Substitutions in a minibinder designed against transcription elongation factor SPT4

The target is SPT4 from Dikarya, with the sequence: MSSRSERACMLCGIIQPMKSFIDYGCPNCESLLHYQYNDNKQVQDCTSPSFEGLVALGEDNKGSWVARWLRIDSFTAGLYAVKVNGKLPPSIIAELEEQNVIYRPRDGSAED

The starting design is a 64-residue minibinder with the sequence: PSNIGTLIVVPGPSEKSRKEALRLLEKAEKMFKEAGVKELNVVVENSEELFRRAMEVHRRVLSR

The site centers on the target strand around Leu54 and Ala56, which pairs with the binder's first strand through backbone hydrogen bonds from binder Thr6, Ile8 and Val10. The binder's first helix lies alongside, reaching from target Glu59 across Leu79 to Phe51 and Met1. A binder loop meets target Ser64, Trp65 and Val66.

All structures here are computed, and every gain, loss or neutral effect is likewise an estimate rather than a measurement. Each mutant is made from and compared with the working design, meaning the best design up to that point.

The first mutant carries G12H, at a binder loop glycine that only grazes target Gly58, Glu59 and Asp60. Predicted binding is greatly reduced, and the starting design is kept. No reliable bound structure emerges. Glycine fits tight spaces and adopts backbone angles that other residues resist, so histidine may crowd the target loop or distort the binder's own turn.

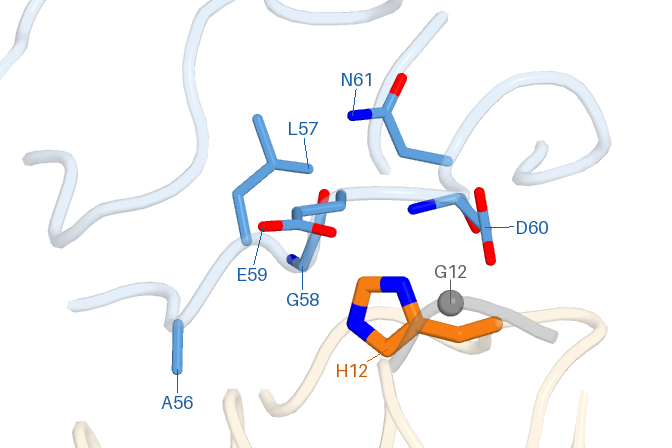
G12H is shown near target residues Ala56 to Asn61, with the old side chain in gray, the new one in orange and the target's residues in blue. The close-ups each come from a single predicted structure, whose polar contacts are dashed; the description keeps to bonds found in a majority of the models.

M31R replaces a methionine in the binder's first helix that rests against target Glu6 and Phe51. The substitution is predicted to destabilize the complex severely and is dropped. The mutant cannot be placed on the target with confidence. Although arginine could in principle pair with Glu6, the cost of putting a charge against Phe51 probably outweighs any such benefit.

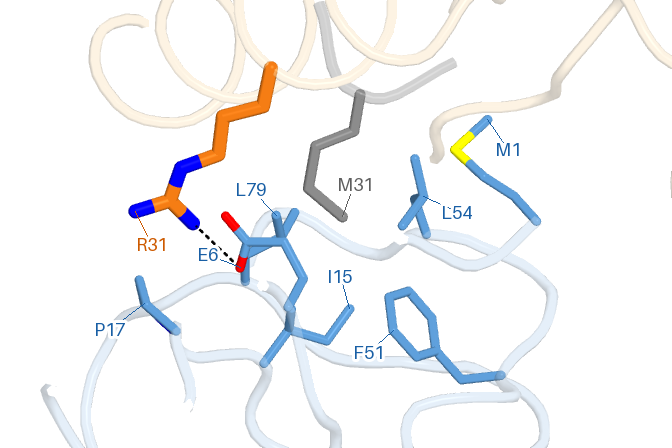
M31R is shown with target residues including Glu6, Ile15, Phe51 and Leu54.

E20Y, L24H and E45N are made together. Binder Glu20 touches target Ala77 and the similarly charged Glu59, binder Leu24 covers target Ala56 and Gly78, and binder Glu45 hydrogen-bonds to target Ser64 and the backbone of Trp65 and Val66. The combination is expected to reduce affinity sharply and is not kept. Its binding geometry is uncertain. A polar ring on a nonpolar patch and the disruption of the Glu45 bonds are both plausible causes, but the effects cannot be separated.

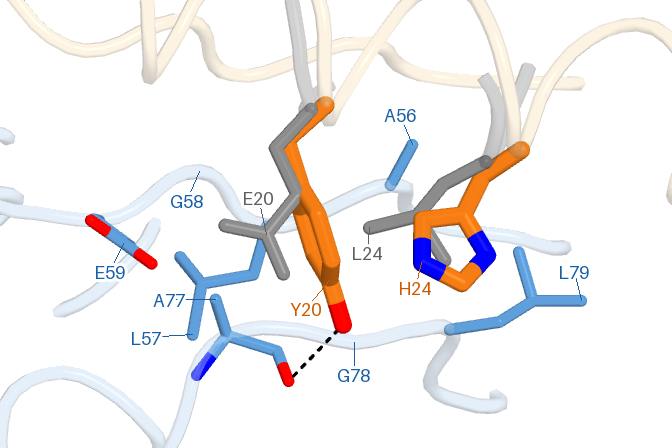
L24H and E20Y are shown near target Ala56, Glu59, Ala77 and Gly78.

S47N alters a binder loop serine that has no persistent contact with the target. Predicted binding is improved, and this mutant becomes the working design. Asn47 also stays off the target. Elsewhere, binder Met31 gains contact with target Ile15, while binder Leu7 and Ala28 ease away from target Leu54. These shifts do not clearly explain the gain, which may arise indirectly from the shape of the loop.

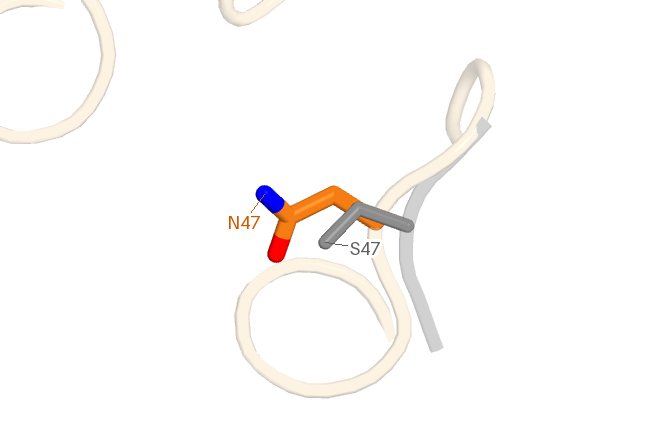
S47N is shown with no target residue close enough to be drawn.

E45I exchanges the binder glutamate that bonds to target Ser64 and the backbone of Trp65 and Val66. It is predicted to diminish binding greatly, so Glu45 stays. No dependable model of the complex results. Target Trp65 and Val66 lie at the start of a helix, where backbone NH groups typically need an acceptor, and the likely problem is that an isoleucine side chain offers none.

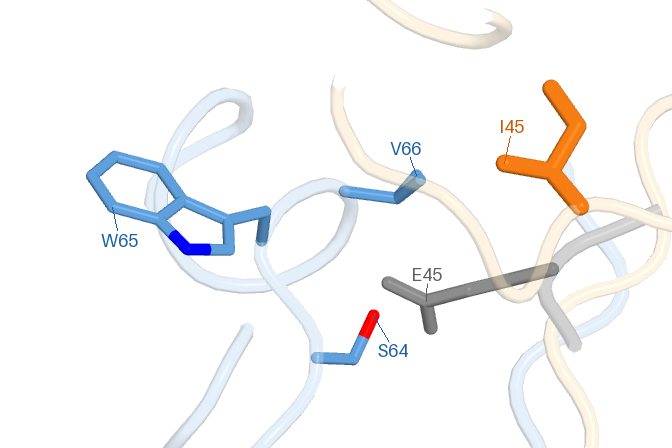
E45I is shown beside target Ser64, Trp65 and Val66.

E45Y puts an aromatic residue in place of the same hydrogen-bonding glutamate. This substitution is expected to reduce affinity and is set aside. Binder Tyr45 lies against target Trp65 and Val66, but the hydrogen bonds are gone. The ring's surface contact seems to compensate only in part for the lost polar interactions.

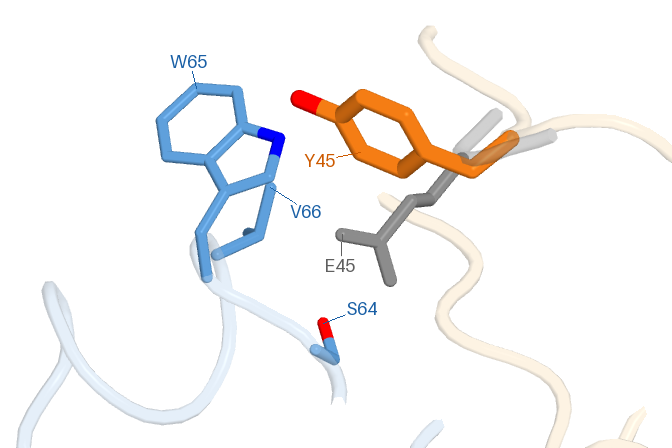
E45Y is shown beside target Ser64, Trp65 and Val66.

The next mutant combines P13V, S17L and L24H. In the working design, binder Pro13 touches target Asp60, binder Ser17 touches target Gly58 and Glu59, and binder Leu24 sits over target Ala56 and Gly78. A large destabilization of the complex is predicted, and the mutant is discarded. Its contacts cannot be assigned reliably. L24H is common to this mutant and the earlier combination, which casts suspicion on it, although a bulky leucine at position 17 or the valine at position 13 could also be responsible.

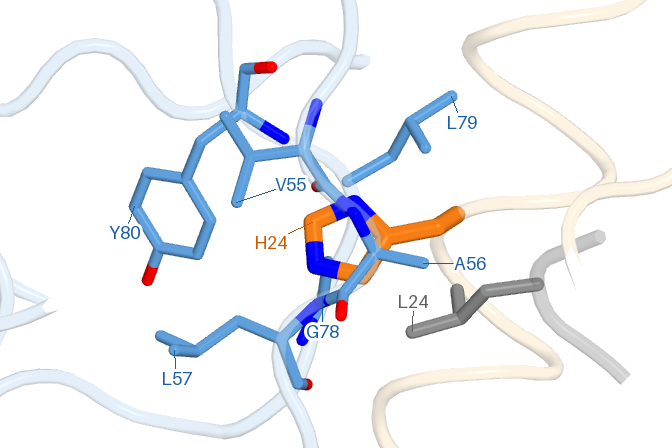
L24H is shown with the mutant laid onto the earlier design's pose, near target Ala56, Gly78 and Leu79.

I8V shortens a binder strand residue whose backbone pairs with target Leu54 and Ala56 and whose side chain meets Val55. Predicted binding is essentially unchanged, and Ile8 is retained. Valine preserves the same bonds and packing, suggesting that either β-branched side chain serves here.

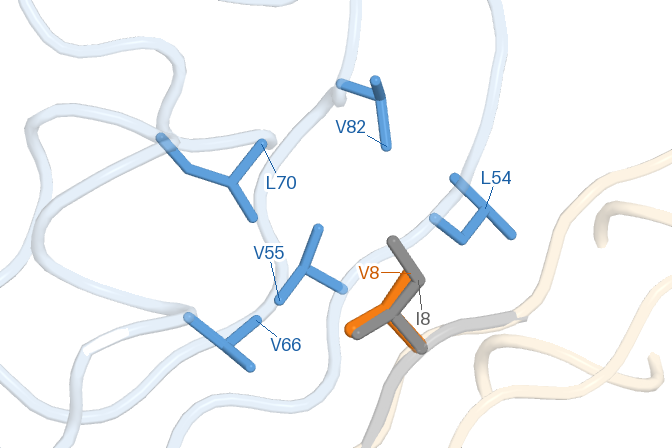
I8V is shown with target Leu54, Val55, Val66, Leu70 and Val82.

V9T changes the neighboring binder valine, which lightly brushes target Ala56. The substitution is predicted to diminish binding and is not adopted. Threonine makes the same marginal contact, so the contacts offer no explanation. Its hydroxyl may be poorly accommodated in otherwise nonpolar surroundings.

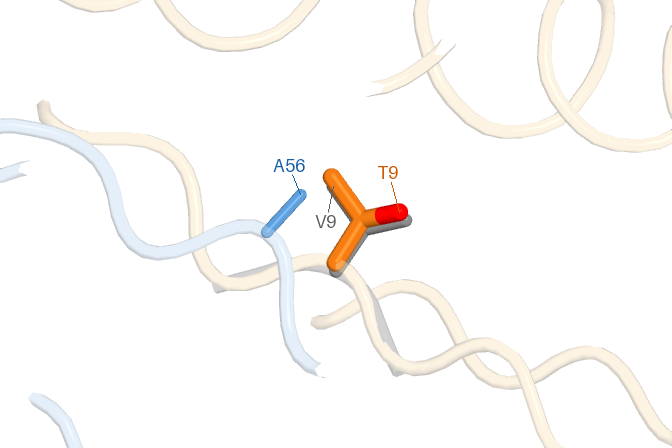
V9T is shown next to target Ala56.

L7V, P11V and K27A are introduced as a group. Binder Leu7 skims target Leu54, binder Pro11 skims target Gly58 and Glu59, and binder Lys27 forms a salt bridge with target Glu6 while leaning on Leu79. Predicted binding is reduced, leaving the working design as it is. Val7 now sits against target Leu54, but Val11 and Ala27 make no lasting contact. Binder Ser14 gains a hydrogen bond to target Asp60, while binder Pro13, Met31 and Ala35 lose their packing against target Asp60, Leu54 and Met1, respectively. Removal of the lysine may contribute, though it is not tested alone.

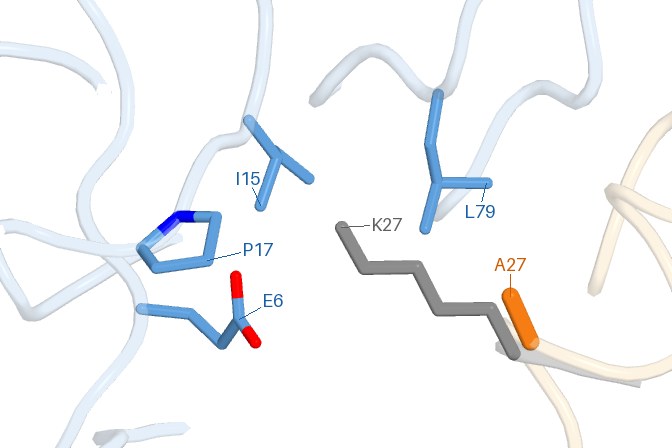
K27A is shown with target Glu6, Ile15, Pro17 and Leu79.

V10Y enlarges a binder strand residue that forms backbone bonds with target Ala56 and Gly58 and nestles against Leu57 and Val66. It is expected to reduce affinity substantially, and Val10 is kept. The mutant has no well-defined bound position. Tyrosine is probably too large for this space and may pry the paired strands apart.

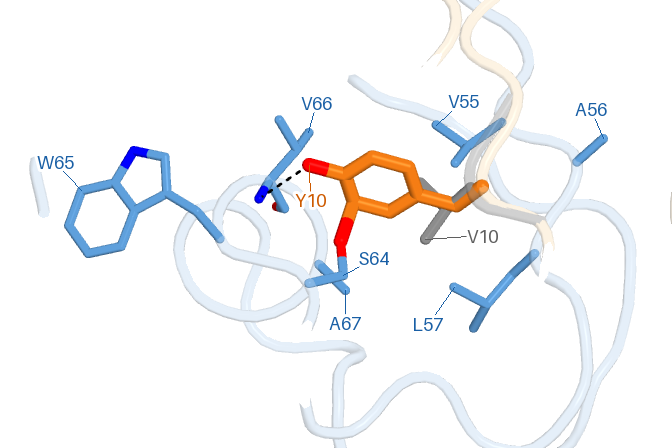
V10Y is shown among target residues including Ala56, Leu57, Ser64 and Val66.

P13K replaces the binder loop proline that rests on target Asp60. The substitution is predicted to stabilize the complex and joins the working design. Binder Lys13 and Ser14 both form backbone hydrogen bonds to Asp60, and binder Ser17 trades its packing against target Glu59 for packing against Asp60 and a bond to its backbone. Removing the proline ring may let the loop settle into this arrangement. A positive charge may also suit the acidic target loop, although no salt bridge appears.

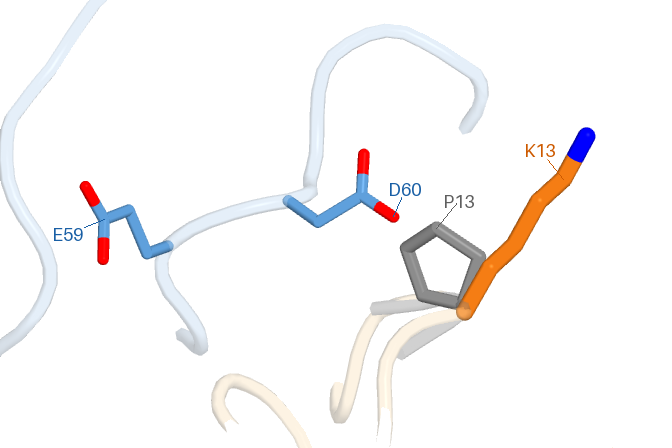
P13K is shown near target Glu59 and Asp60.

S2P lies near the binder's N terminus, where the serine makes no sustained contact with the target. Predicted binding stays about the same, and Ser2 remains. Proline does not engage the target either, consistent with a terminal position that contributes little.

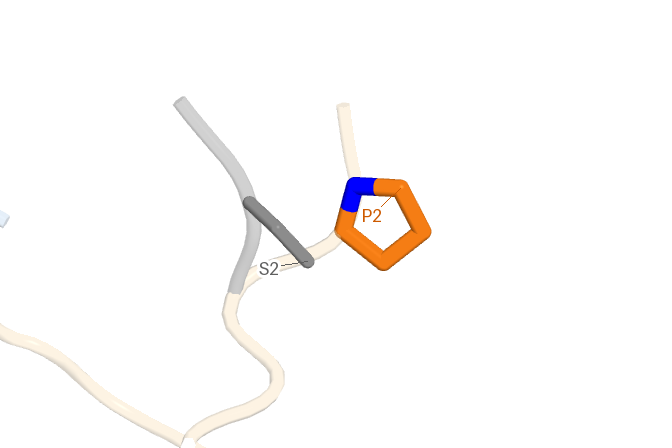
S2P is shown with no target residue within drawing range.

N47D converts the binder's loop asparagine, which has no regular partner on the target, to aspartate. This substitution is expected to enhance affinity greatly and is carried forward. Asp47 itself still lacks a partner, but binder Glu45 recovers a hydrogen bond to the backbone of target Val66 that is also seen in the starting design. The progression from serine to asparagine to aspartate may reflect a loop increasingly well arranged to present Glu45, although the contacts alone hardly account for so large an effect.

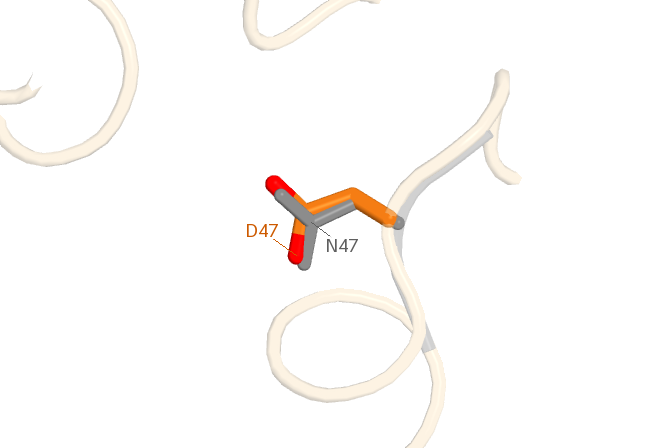
N47D is shown with no target residue near enough to appear.

P1D, E34N and H58R alter the binder's N terminus, first helix and second helix, at positions that make no consistent target contact. Together they are predicted to boost binding, and all three enter the working design. The new residues likewise stay clear of the target, while binder Leu24 extends its packing to target Leu79. An indirect effect on the fold or its charge distribution is possible, and no single substitution can be credited.

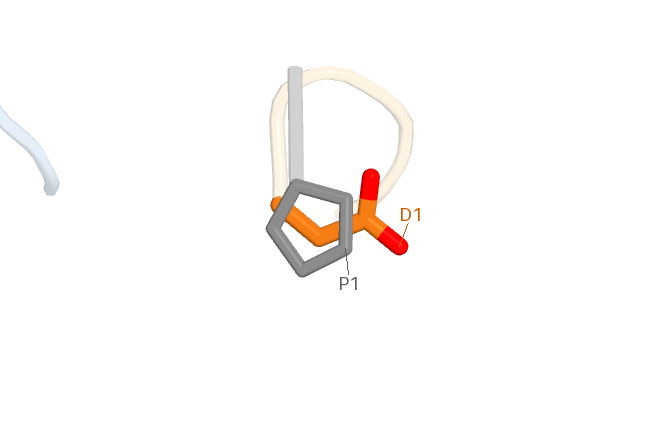
P1D is shown without target residues, as none lies close enough.

K13F replaces the binder lysine whose backbone bonds to target Asp60. Predicted binding is sharply reduced, so Lys13 is retained. Phenylalanine lies against Asp60 without the hydrogen bond. Since it has a backbone NH just as lysine does, the absence of proline seems insufficient by itself, and this acidic loop probably prefers a flexible, positive side chain to a nonpolar one.

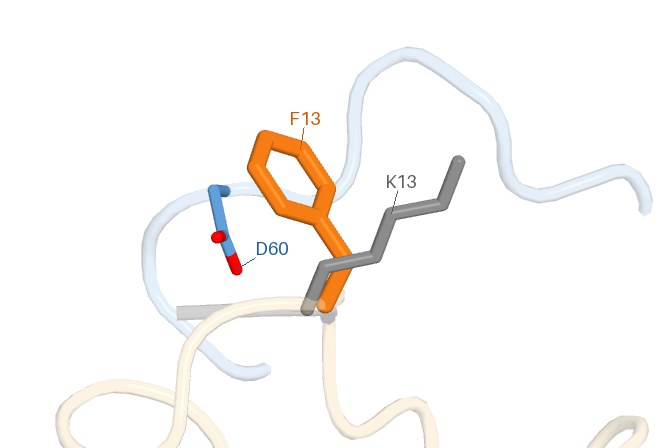
K13F is shown next to target Asp60.

The best design overall carries P1D, P13K, E34N, S47D (by way of asparagine) and H58R, and its predicted binding is greatly improved over the start. Its sequence is: DSNIGTLIVVPGKSEKSRKEALRLLEKAEKMFKNAGVKELNVVVENDEELFRRAMEVRRRVLSR

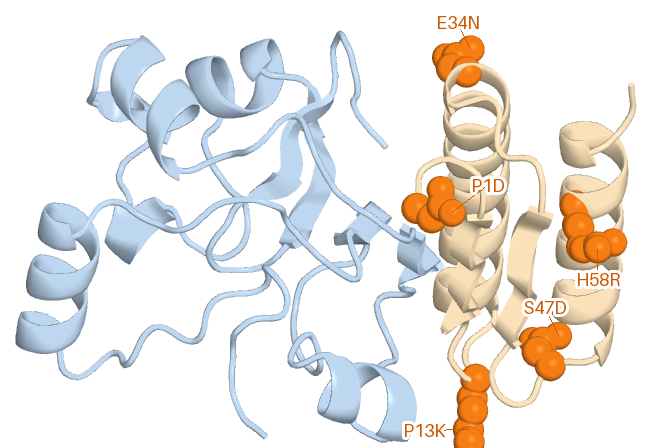
The final complex is shown with the target in pale blue, the binder in pale orange and the side chains that differ from the start as orange spheres.

The predictions favor a binder whose Thr6, Ile8 and Val10 pair through the backbone with target Leu54, Ala56 and Gly58. Compact nonpolar side chains suit this strand: isoleucine or valine at position 8, and valine at positions 9 and 10. On the binder's first helix, Leu24, Met31, Phe32 and Ala35 cover a largely nonpolar target surface that includes Ala56, Leu79, Phe51, Leu54 and Met1, although only Met31 is tested by itself. Binder Lys27 also rests on target Leu79, but its salt bridge is absent from the final model.

Around this core, the predictions favor polar contacts, with binder Glu45 accepting hydrogen bonds at target Ser64 to Val66, and binder Lys13, Ser14 and Ser17 bonding to the target loop at Asp60. Aspartate is preferred at binder position 47 despite making no direct contact. The changes to avoid in the binder are bulky rings at positions 10, 12 and 13, threonine at 9, arginine at 31, hydrophobic or aromatic replacements for Glu45 and, less certainly, histidine at 24.